The binder covered a largely hydrophobic surface on a monooxygenase from Alphaproteobacteria, formed by a short helix and its neighbouring strands and loops. Every structure and effect reported here was computed rather than measured.

Target sequence: MSGFYVLAVPEFASLIDAAIKSGASKVHPRRGYYQLVEFDSEIEIWRRDTHMNEAVWYGCLTGGLDGKIAHFDADRLKLVATNEPILGAASA

Starting minibinder, 91 residues: GEEALEILREMPPDDPEIDVPVRLVVAERKDPGFKRAAAEVLKEMLAESRPQQVRNSLIVALKFLGEPGDLRELLRVYAAENQLARAILSN

In this first baseline, binder V60, K63 and F64 (helix 4) and I88 (helix 6) surrounded target Y58. Binder helix 6 also lay against target I69 and F72, while helix 2 reached target L7, F12, Y33 and Y34.

## Variant 1: E17T/L84Q

E17T/L84Q was expected to bind far more weakly than the baseline. Binder E17 had rested on target Y33, and binder L84 on target L61, I69 and F72. No reliable pose emerged. Polar glutamine may have suited that greasy patch poorly, but its effect was not isolated.

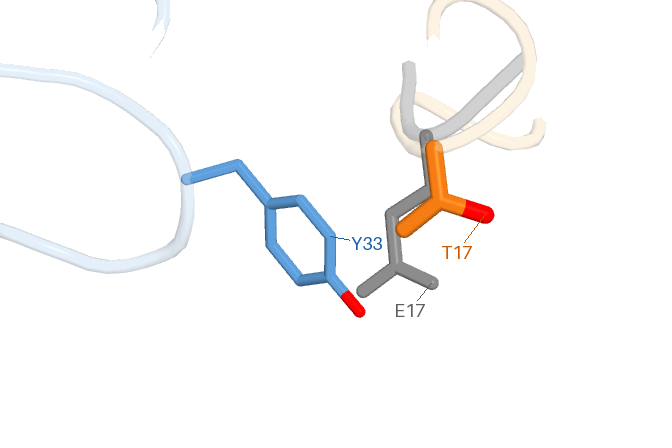
E17T laid onto the earlier pose, with the old side chain gray, the new one orange and target Y33 blue. Only one of the repeated predictions is pictured each time, with dashes for its possible hydrogen bonds; the discussion ignores those that don't recur across predictions.

## Variant 2: N56E/I88V

N56E/I88V greatly weakened predicted binding. Binder N56, in helix 4, had grazed target T62, while binder I88 had met target Y58 and F72. With the variant's placement uncertain, either the added charge or the shorter hydrophobic side chain could have been responsible.

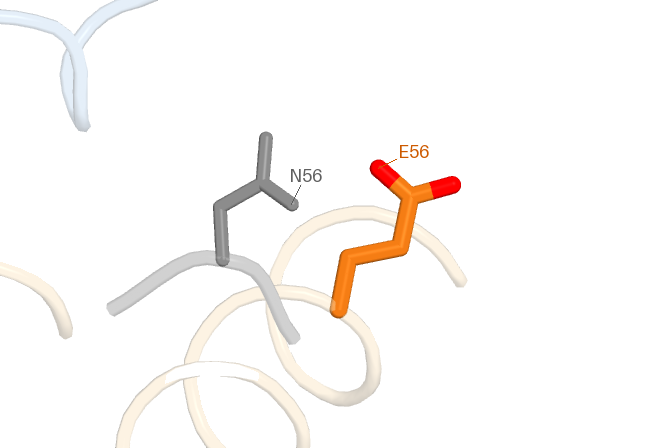
N56E laid onto the earlier pose, with no target residue close enough to draw.

## Variant 3: F64I

Under F64I, modelled binding was far worse. The phenylalanine had spanned target E54, A55 and Y58, whereas isoleucine reached only A55. Hydrophobicity alone apparently could not replace a broad ring lying along the target helix.

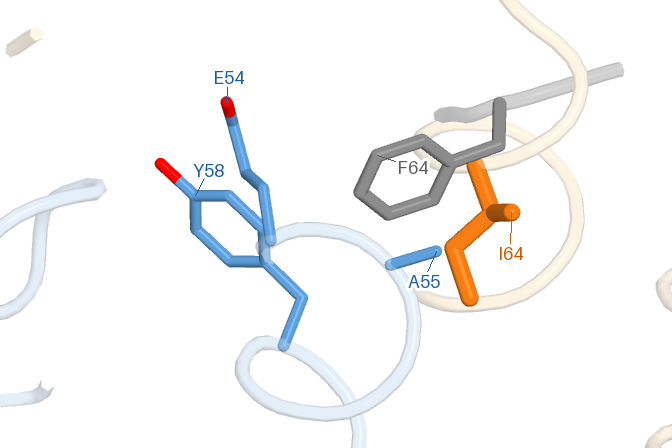
F64I beside target E54, A55 and Y58.

## Variant 4: R23F/Q83R

Predicted affinity for R23F/Q83R fell sharply. Binder R23, in helix 2, had leaned on target L7 and F12. Binder Q83, in helix 6, had hydrogen-bonded to the backbone of target G67 and I69. Arginine lacks glutamine's acceptor oxygen, which may have mattered, but the paired substitutions and an unreliable pose left the cause open.

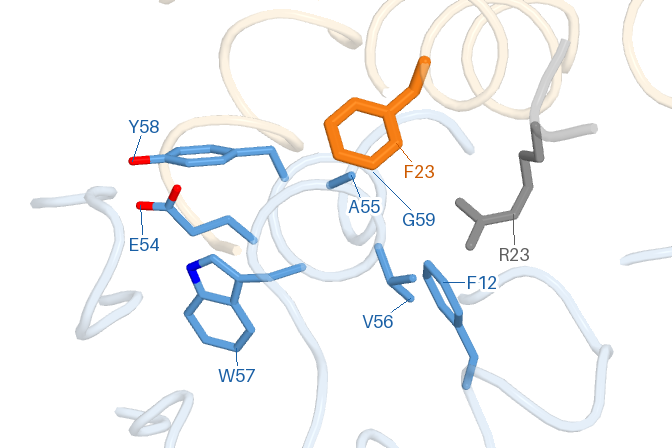
R23F laid onto the earlier pose, near target F12 and E54 through G59.

## Variant 5: I88M

Computed affinity following I88M turned out far lower, and the binder could not be placed with confidence. Since methionine is also hydrophobic, the site against target Y58 and F72 probably favored isoleucine's compact, branched shape over a longer, flexible chain.

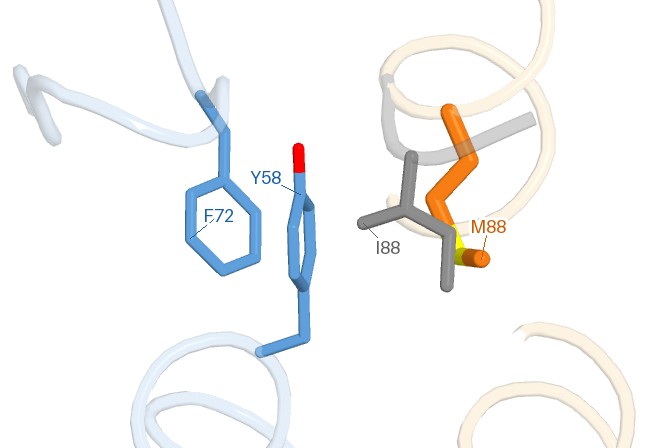
I88M beside target Y58 and F72.

## Variant 6: F64S

F64S was likely a major setback for predicted binding, and it yielded no dependable pose. Small, polar serine presumably could not cover target E54, A55 and Y58 as the ring had.

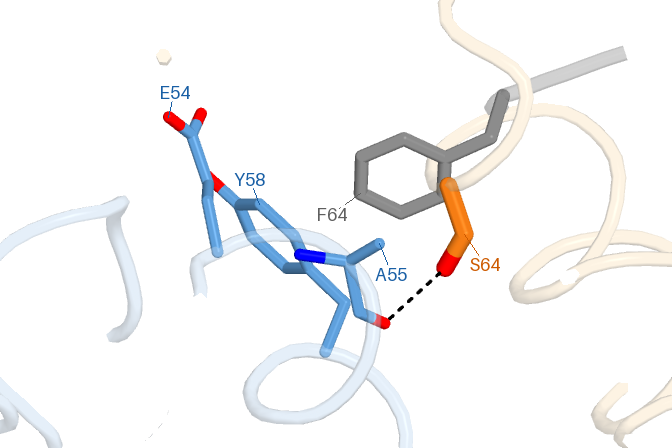
F64S beside target E54, A55 and Y58.

## Variant 7: E17G/A47G

E17G/A47G was expected to bind more tightly than the baseline, and both substitutions were carried forward. Binder G17 only brushed target Y33, where glutamate had packed, and binder position 47, in helix 3, had no lasting contact before or after. Binder V20 gained packing against target L7, and binder Q53 against target Y34. Removing the glutamate may have let helix 2 settle, although neither substitution was tested alone.

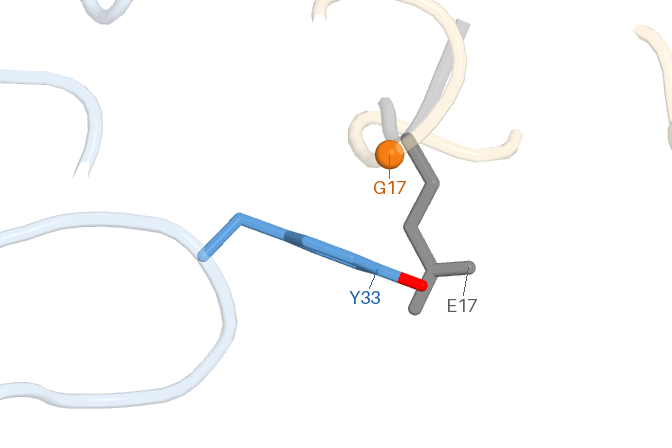
E17G beside target Y33.

## Variant 8: D19N/F64Y

D19N/F64Y markedly weakened predicted binding. Binder D19, in helix 2, had hydrogen-bonded to target Y34 and T62. Asparagine lost both bonds and lay against target L7 and F12. Binder Y64 gained a hydrogen bond to target E54 but left target A55. The new bond apparently did not offset the losses, though the two substitutions' effects could not be separated.

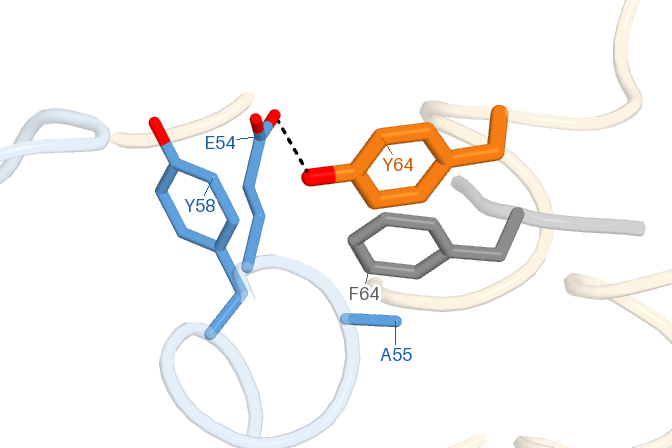
F64Y beside target E54, A55 and Y58.

## Variant 9: K63I/A87M

Under K63I/A87M, modelled binding was far worse, with no trustworthy pose. Binder K63 had lain against target Y58, and binder A87 against target I69. Isoleucine may have lacked lysine's reach, or methionine may have crowded a close approach by helix 6.

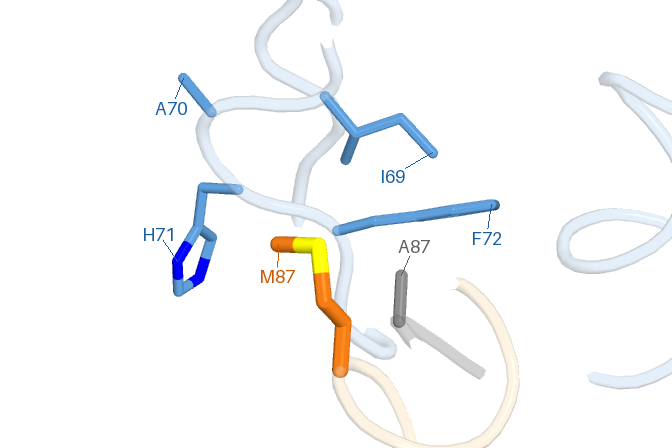
A87M beside target I69, A70, H71 and F72.

## Variant 10: M11Y

Predicted affinity for M11Y went up, and it joined the baseline. Methionine in this binder loop had made no persistent contact, and tyrosine only skimmed target Y33. However, binder D15 now packed against that residue and hydrogen-bonded to it, while binder Q53 lost its contacts with target Y34. The benefit was plausibly indirect, through a repositioned loop.

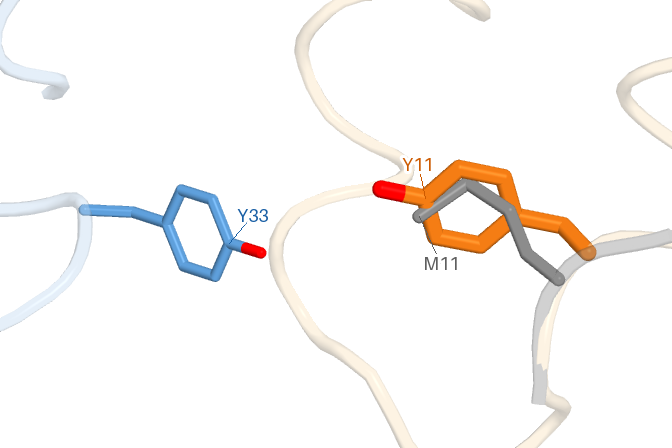
M11Y beside target Y33.

## Variant 11: K63A/A87M

Computed affinity following K63A/A87M was far lower, and the pose was again uncertain. Alanine offered little to replace lysine's long chain against target Y58. Both variants containing A87M also removed binder K63, so crowding at target I69 remained only one possible explanation.

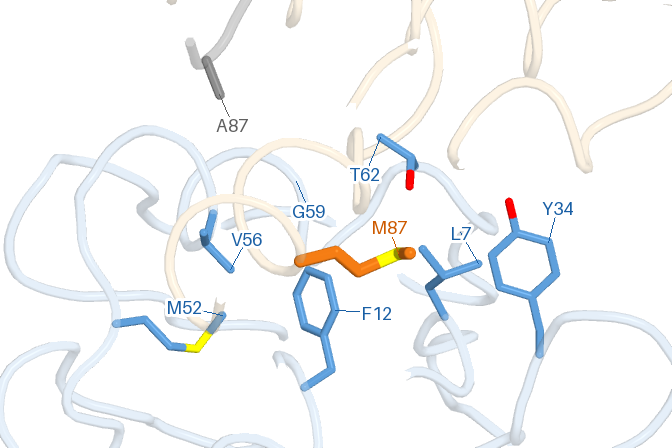
A87M laid onto the earlier pose, with target residues including L7, F12, Y34 and T62.

## Variant 12: G17D

G17D was likely a large setback for modelled binding. Aspartate restored packing against target Y33, but binder V20, L84 and I88 lost their respective contacts with target L7, I69 and F72. An acidic side chain here may have shifted the whole binder, consistent with the earlier gain when glutamate was removed.

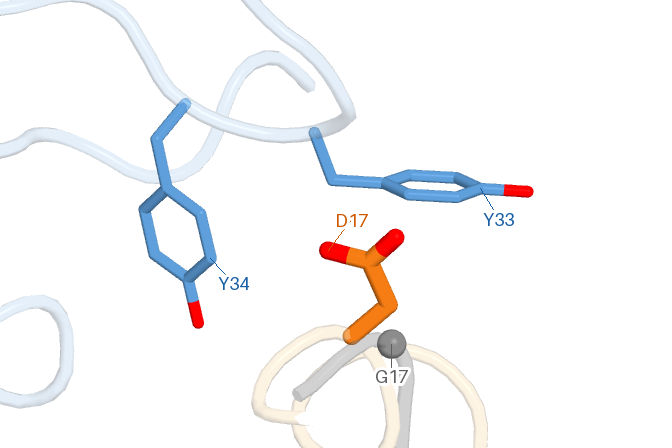
G17D beside target Y33 and Y34.

## Variant 13: N91Q

N91Q was expected to bind about as tightly as the baseline and was not kept. The binder's terminal asparagine had lightly touched target Y58, F72 and D73. The longer glutamine packed against target Y58 and D73 and hydrogen-bonded to Y58 and the F72 backbone. Meanwhile, binder I88 left both target rings and binder L84 left target I69, perhaps cancelling the gain.

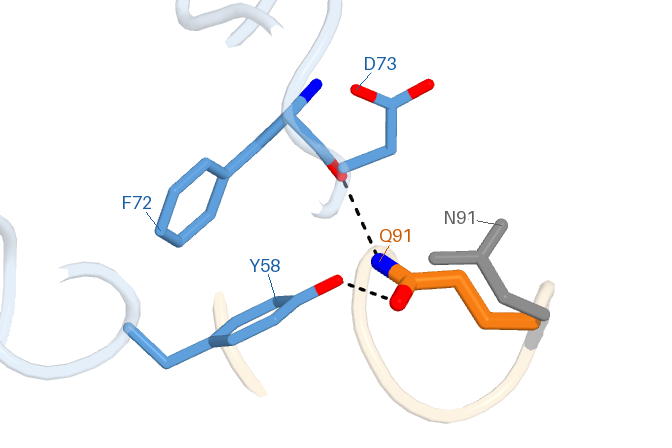
N91Q beside target Y58, F72 and D73.

## Variant 14: N56I/N91G

N56I/N91G severely weakened predicted binding and left no credible pose. Both binder asparagines had made only glancing contacts in the baseline, N56 with target T62 and N91 around target F72. Those contacts did not explain so large a loss.

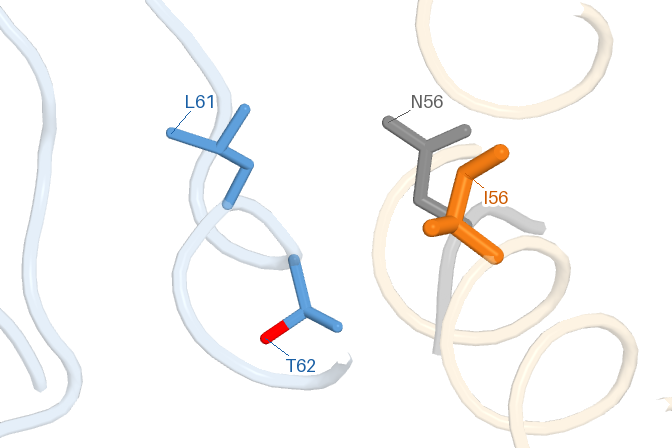
N56I beside target L61 and T62.

## Variant 15: R23I/F64V

Under R23I/F64V, computed binding was far worse. Binder R23 had contacted target L7 and F12 and hydrogen-bonded to target T62 and the G59 backbone, bonds that an isoleucine side chain cannot make. Both new residues reached only target A55. Valine thus echoed F64I, so the separate cost of losing arginine remained unknown.

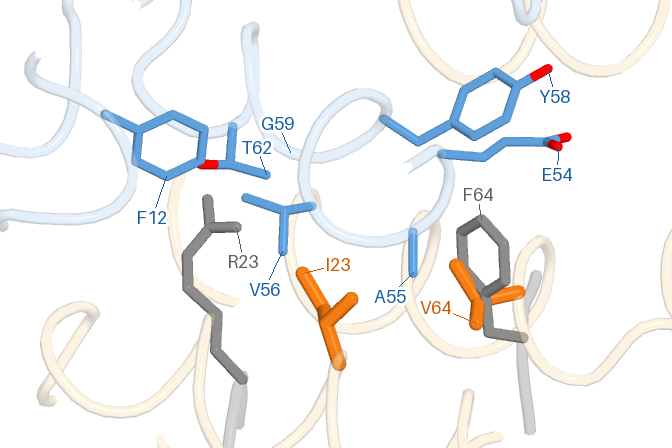
R23I/F64V with target residues including F12, A55, Y58, G59 and T62.

## Variant 16: A4F/L84M

Predicted affinity for A4F/L84M rose, and the pair entered the baseline. Binder position 4, in helix 1, made no stable contact either way. Binder M84 kept target L61 but exchanged target I69 and F72 for T62. Binder N56 gained a hydrogen bond to the target T62 backbone and binder V60 reached target G59, while binder D19 lost its hydrogen bonds. Flexible methionine may have improved the seating around the target helix, but a contribution from A4F could not be excluded.

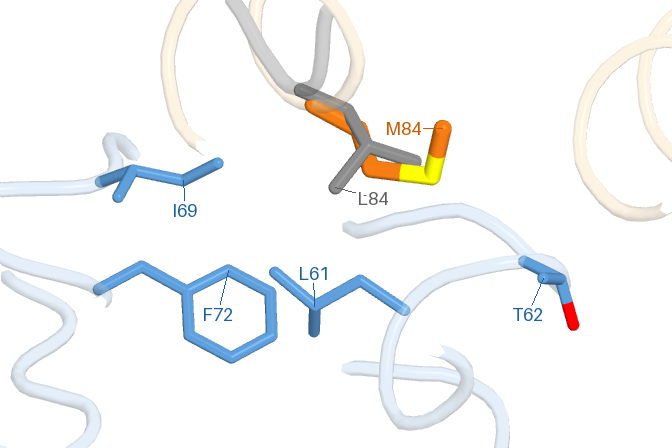
L84M beside target L61, T62, I69 and F72.

## Variant 17: P16R/Q53Y

Modelled affinity following P16R/Q53Y turned out far lower. Binder P16 had rested on target Y33, whereas arginine engaged target Y34 and G63. Those had been the partners of binder Q53, whose tyrosine replacement merely grazed target T62. Binder D15 also lost target Y33, and binder N56 its bond to target T62, suggesting that this edge of the interface had been disrupted.

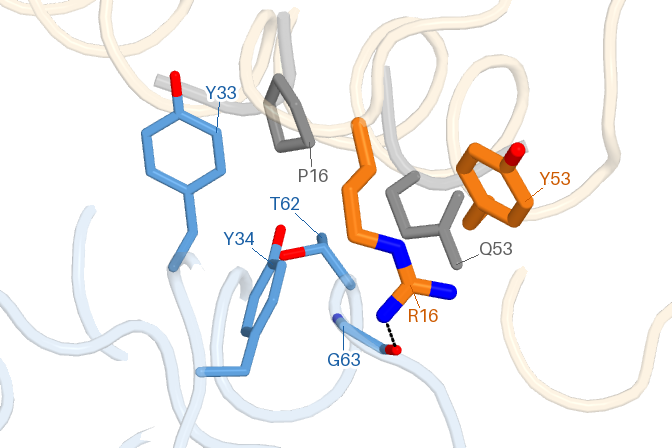
P16R/Q53Y beside target Y33, Y34, T62 and G63.

## The resulting design

The best design carried A4F/M11Y/E17G/A47G/L84M and was predicted to bind far better than the start, with a confidently modelled interface.

Final sequence: GEEFLEILREYPPDDPGIDVPVRLVVAERKDPGFKRAAAEVLKEMLGESRPQQVRNSLIVALKFLGEPGDLRELLRVYAAENQMARAILSN

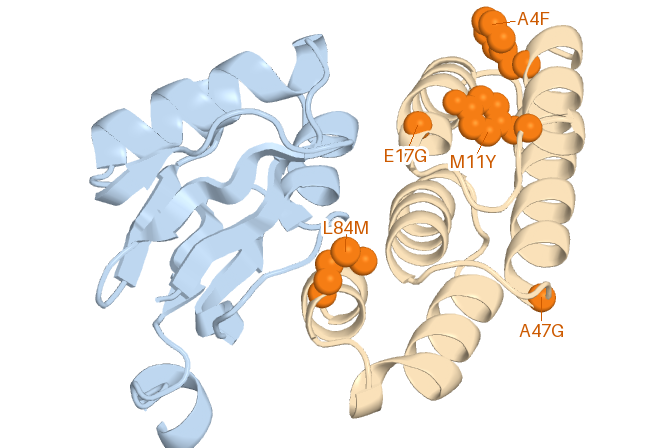
The final complex, with the target pale blue, the binder pale orange and side chains differing from the start as orange spheres.

## What this target wanted

The predictions favored closely fitted hydrophobic packing around target Y58 and F72. The clearest preferences were phenylalanine at binder position 64 and isoleucine at 88, with binder V60, K63, M84 and a small A87 completing the surface. At the rim, they favored glycine at binder position 17 and tyrosine at 11, with binder D15 and P16 against target Y33. Polar binder residues R23, N56, Q83 and N91 hydrogen-bonded to the target backbone, although the case for retaining them came from paired substitutions, and glutamine served about equally at 91.

The predictions argued against smaller, nonaromatic residues at binder position 64, methionine at 88 and aspartate at 17. Less certainly, they disfavored a polar residue at 84, and bulk at 87 combined with loss of K63. Extra hydrogen bonds brought no predicted benefit when the central hydrophobic packing was lost along the way.